# Antibody Fv variants against a BspA family leucine-rich repeat surface protein

Target, a bacterial BspA family leucine-rich repeat surface protein: MGGMFDGASAFNQDISNWNVSSVTDMGGMFYRASDFNQDISGWNVVNVTEMGSMFYRASSFNQDLSNWNVSSVSSCSDFSTYSGITNTPLPTFTNCSP

Starting Fv, numbered sequentially along each chain: VH: QVQLQESGPGLVKPSETLSLTCTVSGFIGSFTYFHWVRQAPGKGLEWLGVISRGGDTVYNTPFTSRLTISVDTSKNQFSLKLSSVTAADTAVYYCARGWPETFDHWGQGTLVTVSS VL: EIVLTQSPDFQSVTPKEKVTITCRASQSISNYLHWYQQKPDQSPKLLIKHVSTLLSGIPSRFSGSGSGTDFTLTINSLEAEDAATYYCQQVLTTPFTFGQGTKLEIK

This is the structural model for those sequences.
């Protein structure tokens, strides 16, 4: 199978300083990013409405995102399914089930 | 709520091209994949291929020379063309939404009969 | 290509009985397996994703288990409305493939 479902498996650059405050759709953003584990807890995600599959199959990712303001998120299915998030709290989703 | 509806001719002559359109309504995020699946009468399900909103495709191996899937995001439509059809291509054709590989919404299906 | 083999192909069952349908993959697919229900003249309906996660609205009498190559769909107390054909699907890698189906009919 080609690159469509391979994702960015080797991607692990430090993007903690990106300004994402105007982003509205983060669906699948780190899908299959199996090496990714940078600390993005400081991102301002207040305007994001879509986080479905954001860390789906991101098997190394294990950062505490509980400080994210996800009050605008209405879609978050499989947000962290098969991710490295095992003992780290999730964001508090109020308008969808991760 | 996402809804999908297949449309196109129900009868196609052998050697011609089968052409179908799936019209999608409801919310469609940028991370959405559209699949075609078919089912010959009395038989099981066969995955044909997938297209992303950006137009990237993957086709099931037997169909790589005959199948084209395309997307028109301005119309919320994606389409299937299957060339050089035979009676073996007679089936109910379904379109489905993947997120990305969980097929949580399906169209109702449309029967295409390949007959002289 | 990953082949999924279901068992049985067909089963005639009595209401209230426990029904077990198996799906065996030709190679390990970890937990990348879904189950669908298809009633006559209807499109498939997703019942269970990722081996064991029930979709919203699916009765709790349905459950799934397994990993690797051996997977099971269980209907703990069959209802008449559960008469349908059931398909497993692997989603580990393309081409995505389905099992051949298991048809359940009510005695």
């Amino acid at each position: 199978m080609g690159g469509m479902f391979d994702g960015a498996s080797a991607f692990n650059q430090d993007i903690s300083n990106w300004n994402v405050s105007s982003v509205t759709d983060m669906g699948g953003m780190f899908y299959r990013a199996s090496d990714f584990n940078q600390d993005i807890s400081g991102w301002n995600v207040v305007n994001v409405t879509e986080m479905g599959s954001m860390f789906y199959r991101a098997s190394s990712f294990n950062q505490d995102l509980s400080n994210w303001n996800v009050s605008s998120v209405s879609s978050c299915s499989d947000f962290s399914t098969y991710s490295g998030i095992t003992n780290t709290p999730l964001p508090t989703f109020t308008n969808c089930s991760p | 709520q996402v809804q999908l509806q297949e449309s196109g001719p129900g009868l196609v002559k052998p050697s011609e091209t089968l052409s179908l359109t799936c019209t999608v309504s409801g919310f469609i995020g940028s991370f959405t994949y559209f699949h075609w699946v078919r089912q010959a009468p009395g038989k099981g399900l066969e995955w044909l291929g997938v297209i992303s909103r950006g137009g990237d495709t993957v086709y099931n191996t037997p169909f790589t020379s005959r199948l084209t899937i395309s997307v028109d995001t301005s119309k919320n439509q994606f389409s299937l063309k299957l060339s050089s059809v035979t009676a073996a291509d007679t089936a109910v054709y379904y379109c489905a939404r993947g997120w990305p590989e969980t097929f949580d919404h399906w169209g109702q299906g449309t029967l295409v009969t390949v007959s002289s | 290509e990953i082949v999924l083999t279901q068992s049985p192909d067909f089963q005639s069952v009595t209401p209230k009985e426990k029904v077990t349908i198996t799906c065996r993959a030709s190679q390990s697919i970890s937990n990348y397996l879904h189950w669908y229900q298809q009633k006559p003249d209807q499109s498939p309906k997703l019942l269970i994703k990722h081996v064991s996660t029930l979709l919203s609205g699916i009765p709790s009498r349905f459950s799934g288990s397994g990993s690797g190559t051996d997977f099971t769909l269980t209907i703990n107390s069959l209802e008449a409305e559960d008469a349908a054909t059931y398909y497993c699907q692997q989603v580990l890698t393309t081409p995505f493939t389905f099992g051949q189906g298991t048809k359940l009919e009510i005695k």

All structures and binding effects here were computed predictions, not measurements.

## VH F31I, VH W99R and VL Y32Q

With these replacements, the Fv was predicted to grip far more loosely than the starting reference. VH F31 had rested on target G27, G28, Y31 and S53, VH W99 on target E50 and G52, and VL Y32 on target R57 and Y82. No reliable pose emerged, and no single replacement could be blamed.

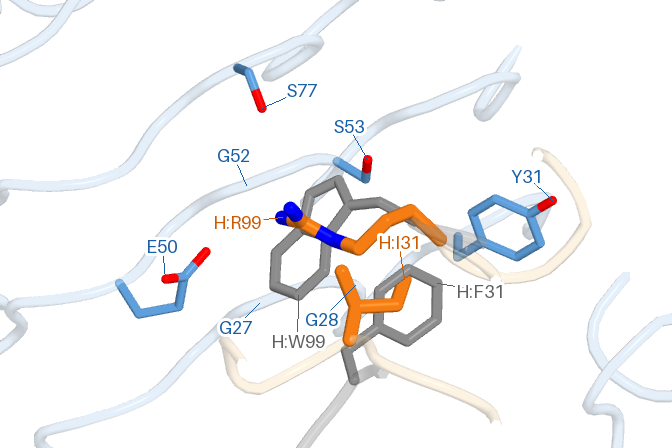
VH F31I and W99R near target Y31, E50 and S53, with old side chains gray, new ones orange and target residues blue. Dashes in these pictures mark polar contacts in a single prediction; a bond that most other predictions lack is treated as absent in the text.

## VH T102V

Predicted affinity after VH T102V was about unchanged, so the reference stayed. This CDR-H3 threonine had no consistent target contact, and the similarly sized valine only grazed target D78.

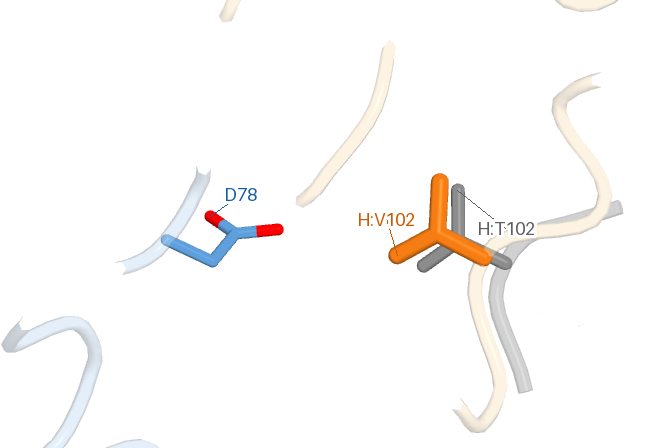
VH T102V beside target D78.

## VH P100Y and E101D

For VH P100Y with E101D, binding was expected to fall sharply. In the reference's CDR-H3, P100 lay against target F5, Y31 and Y56, while E101 hydrogen-bonded to target Y56 and paired with target R57. Added bulk or a shorter acid may have spoiled that fit, but the design could not be placed confidently.

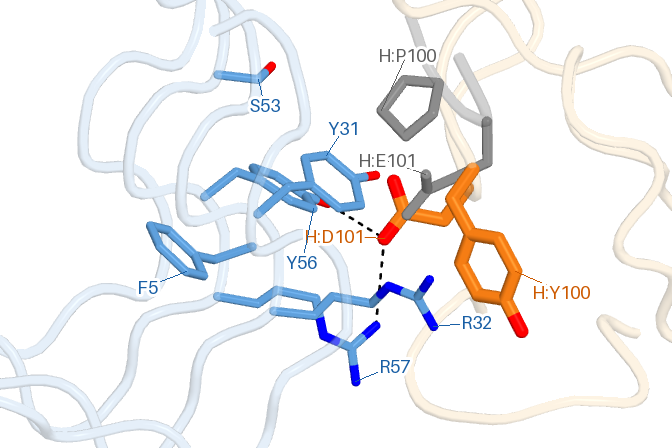
VH P100Y and E101D among target F5, Y31, Y56 and R57.

## VH S30T

There was reason to expect neither stronger nor weaker binding from VH S30T. The CDR-H1 backbone kept its hydrogen bond to target D25, while the side-chain bond disappeared, apparently at little cost. Serine was retained.

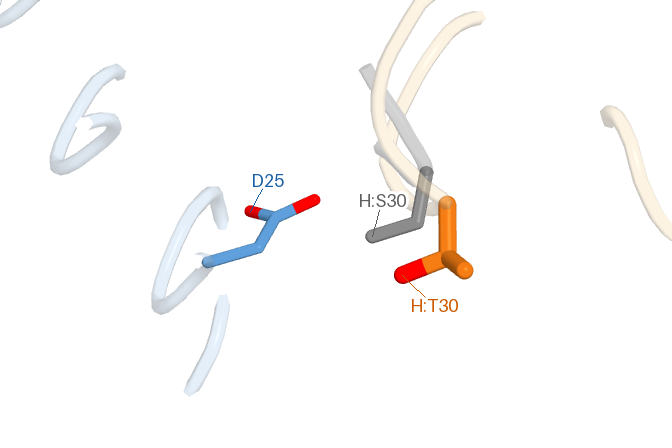
VH S30T beside target D25.

## VL K49V

Against the reference, the VL K49V design was predicted to bind far more weakly. This framework lysine had formed a salt bridge with target D78, which valine cannot do. Losing that charge pair was the likely cause, though no dependable pose confirmed it.

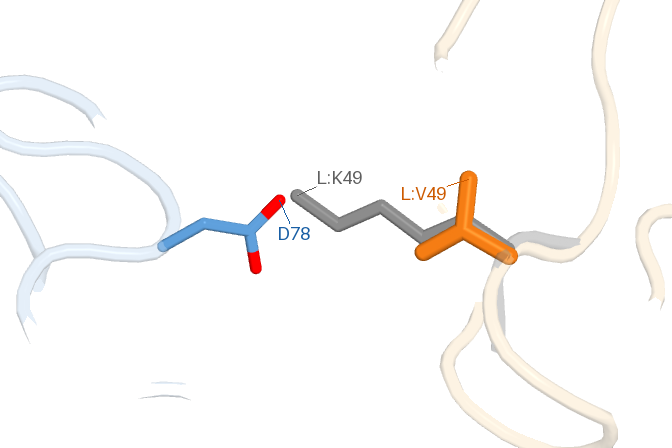
VL K49V, laid onto the reference pose, near target D78.

## VL N31D

With VL N31D, computed binding stayed put. The CDR-L1 asparagine had touched target Y82 and made a backbone hydrogen bond to it, whereas aspartate formed a salt bridge with target R57. Nearby, VL H50 traded a hydrogen bond to target D78 for one to Y56. Gains and losses seemingly cancelled, and the reference stood.

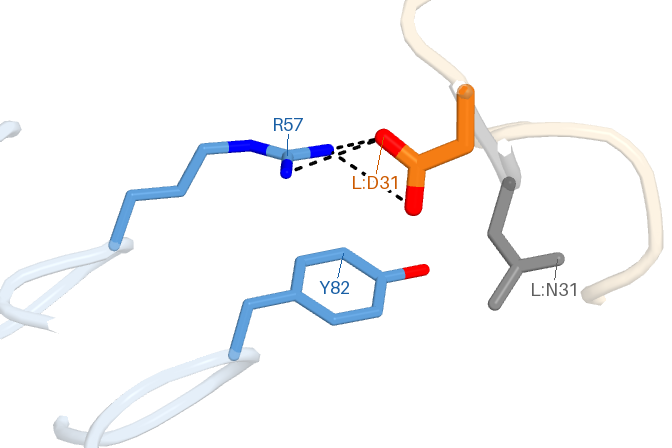
VL N31D with target R57 and Y82.

## VH V50Y, VL K49Y and VL H50I

Once these replacements were made, the modelled grip was far looser, with no trustworthy pose. VH V50 had met target M4 and F5, and VL H50 had nestled against target Y56, D78, T81 and Y82. The VL replacements removed the groups that bonded to target D78, a plausible cost that could not be separated from the bulkier VH tyrosine.

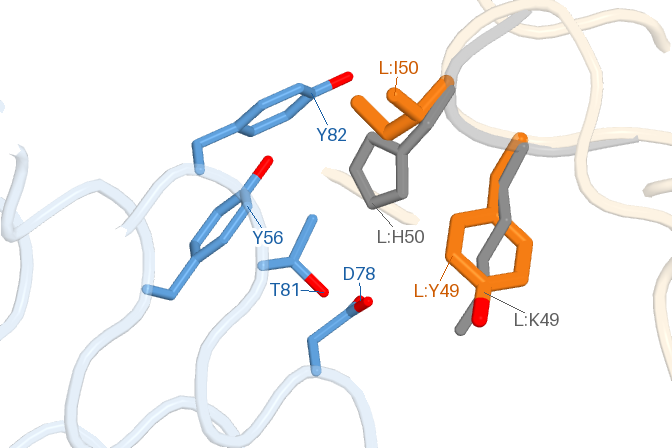
VL K49Y and H50I, laid onto the reference pose, near target Y56, D78, T81 and Y82.

## VH V58W, VH E101V and VL H50R

Predicted affinity after these replacements was greatly reduced. VH V58 had touched target M1 and M4. Valine could not reproduce the salt bridge from VH E101 to target R57, and arginine may have fitted poorly where VL H50 hydrogen-bonded to target D78 and Y82. Without a reliable pose, the cause remained open.

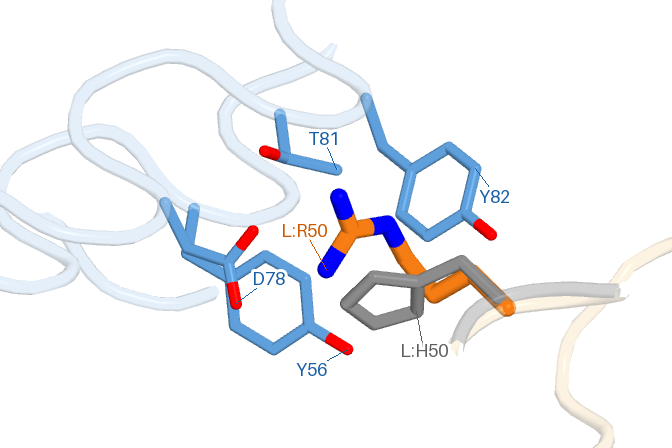
VL H50R, laid onto the reference pose, near target Y56, D78, T81 and Y82.

## VH F27M and VL V91I

For VH F27M with VL V91I, binding was expected to rise, and this design became the reference. VH F27 had brushed target E50, while methionine made no lasting contact. In CDR-L3, isoleucine kept valine's light touch on target R57 and also reached Y56. These faint contacts did not explain the gain or show which replacement supplied it.

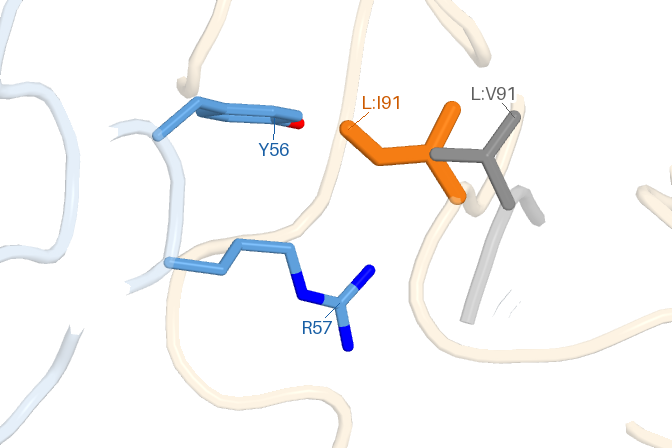
VL V91I beside target Y56 and R57.

## VH W99T

There was reason to expect much stronger binding from VH W99T, which was carried forward. Tryptophan had lain against target E50 and G52, whereas threonine only skimmed target S53. However, VH E101 gained a salt bridge with target R32 and packing against target Y31, and VH P100 reached target M4 while leaving Y56. The smaller residue probably let CDR-H3 settle more favorably.

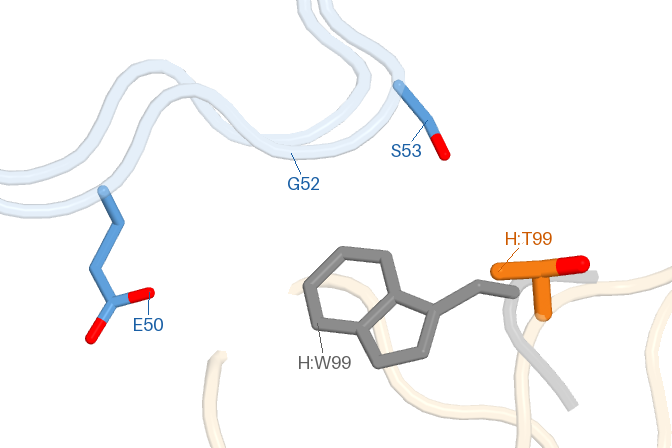
VH W99T near target E50, G52 and S53.

## VL L33I

The VL L33I design and the reference were predicted to bind about equally, so leucine stayed. Its marginal contact from CDR-L1 to target Y82 vanished, as did that between VH P100 and target M4, suggesting that neither mattered much.

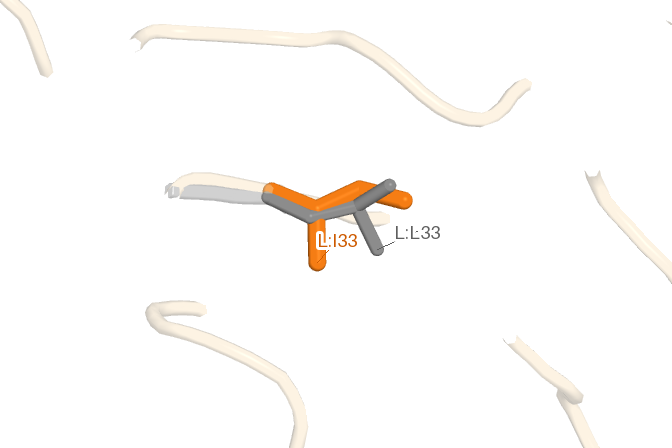
VL L33I, with no target residue close enough to draw.

## VH Y33F, T102V and D104E

With these replacements, computed binding went up, giving a new reference. In CDR-H1, phenylalanine kept tyrosine's contact with target M4, and shedding the hydroxyl may have suited that nonpolar neighbor. VH V102 and E104 lightly touched target D78 and S77, respectively, where their predecessors had no stable contact. T102V alone had been neutral in an earlier background, and the gain could not be assigned to one replacement.

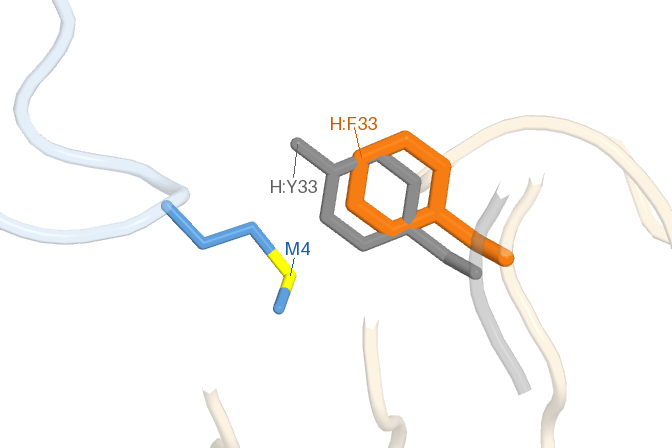
VH Y33F beside target M4.

## VH F31W and E101D

Once VH F31W and E101D were made, the predicted grip was looser than the reference's. Tryptophan preserved phenylalanine's contacts and added a hydrogen bond to target S53. Aspartate held on to target Y56 but lost glutamate's salt bridges to target R32 and R57 and its hydrogen bond to target Y31. Shorter reach was the likelier culprit, though E101D was never tested alone.

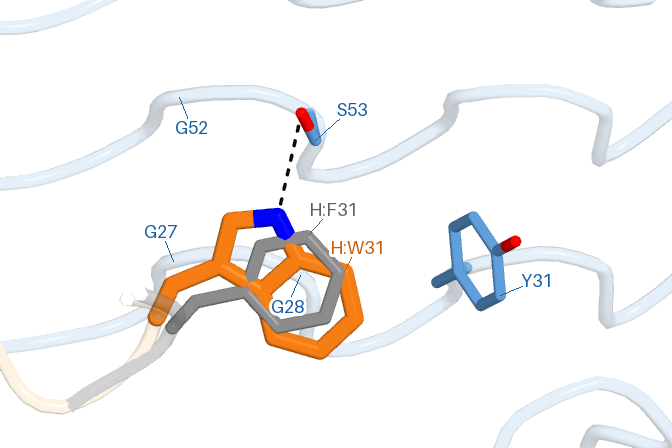
VH F31W against target G27, G28, Y31 and S53.

## VH P100Y

Predicted affinity after VH P100Y alone was greatly reduced. Tyrosine kept proline's contacts with target F5 and Y31 and added M4 and R32. However, VH V50 lost target M4 and F5, and VH V58 lost target F5. The large ring apparently displaced CDR-H2 from this hydrophobic patch.

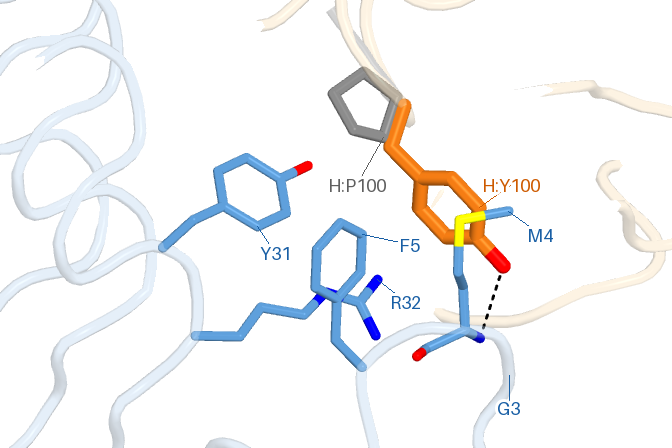
VH P100Y among target M4, F5, Y31 and R32.

## VH P100R, VL N31S and VL Y32F

For this combination, binding was expected to fall steeply. Both VL replacements preserved their earlier contacts. VH R100 formed a salt bridge with target D6, but left target F5 and sat near the like-charged target R32, while VH F33 and V50 lost target M4. That pointed toward the arginine, without isolating it.

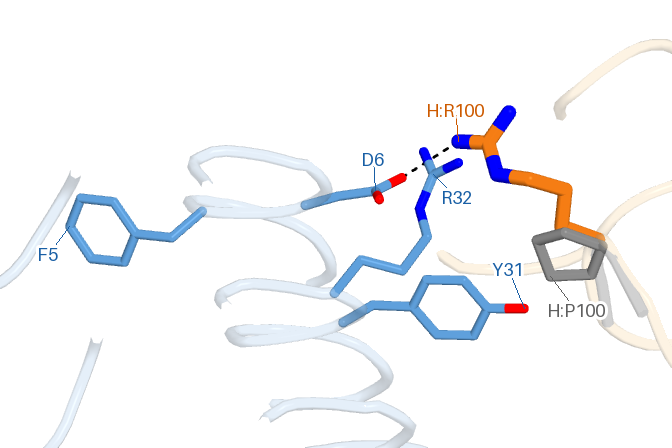
VH P100R among target F5, D6, Y31 and R32.

## The final design and what the predictions favored

The best design carried VH F27M, Y33F, W99T, T102V and D104E with VL V91I. It had a confidently modelled interface and was predicted to bind far better than the start.

Final Fv: VH: QVQLQESGPGLVKPSETLSLTCTVSGMIGSFTFFHWVRQAPGKGLEWLGVISRGGDTVYNTPFTSRLTISVDTSKNQFSLKLSSVTAADTAVYYCARGTPEVFEHWGQGTLVTVSS VL: EIVLTQSPDFQSVTPKEKVTITCRASQSISNYLHWYQQKPDQSPKLLIKHVSTLLSGIPSRFSGSGSGTDFTLTINSLEAEDAATYYCQQILTTPFTFGQGTKLEIK

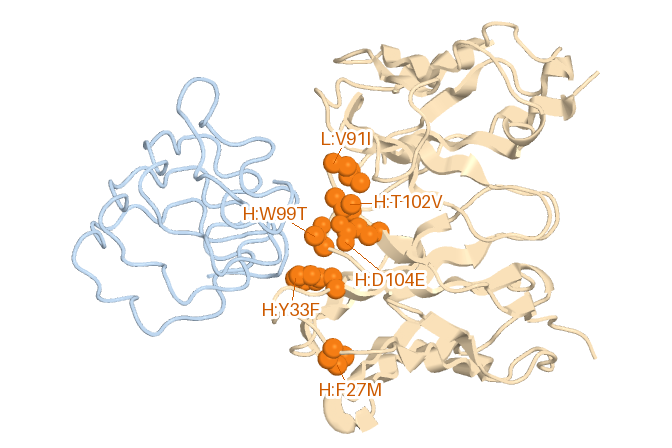
The final complex, with the target pale blue, the Fv pale orange and side chains differing from the start as orange spheres.

The predictions favored largely nonpolar cover for target M4 and F5, supplied by VH F33, V50, V58 and P100 with VL T94 and F96. Aromatic rings at VH 31 and VL 32 lay against the target's G27/G28/Y31 surface and R57/Y82 pair, respectively. The polar anchors were VH E101, long enough to reach target R32 and R57, and VL K49 and H50 at target D78. At VH 99, small threonine was strongly preferred to tryptophan, while VH 30 and VL 31 and 33 tolerated modest changes.

The predictions argued against bulky replacements for VH P100, against removing the charge at VL 49 and, less directly, against shortening or neutralizing VH E101 or replacing VL H50.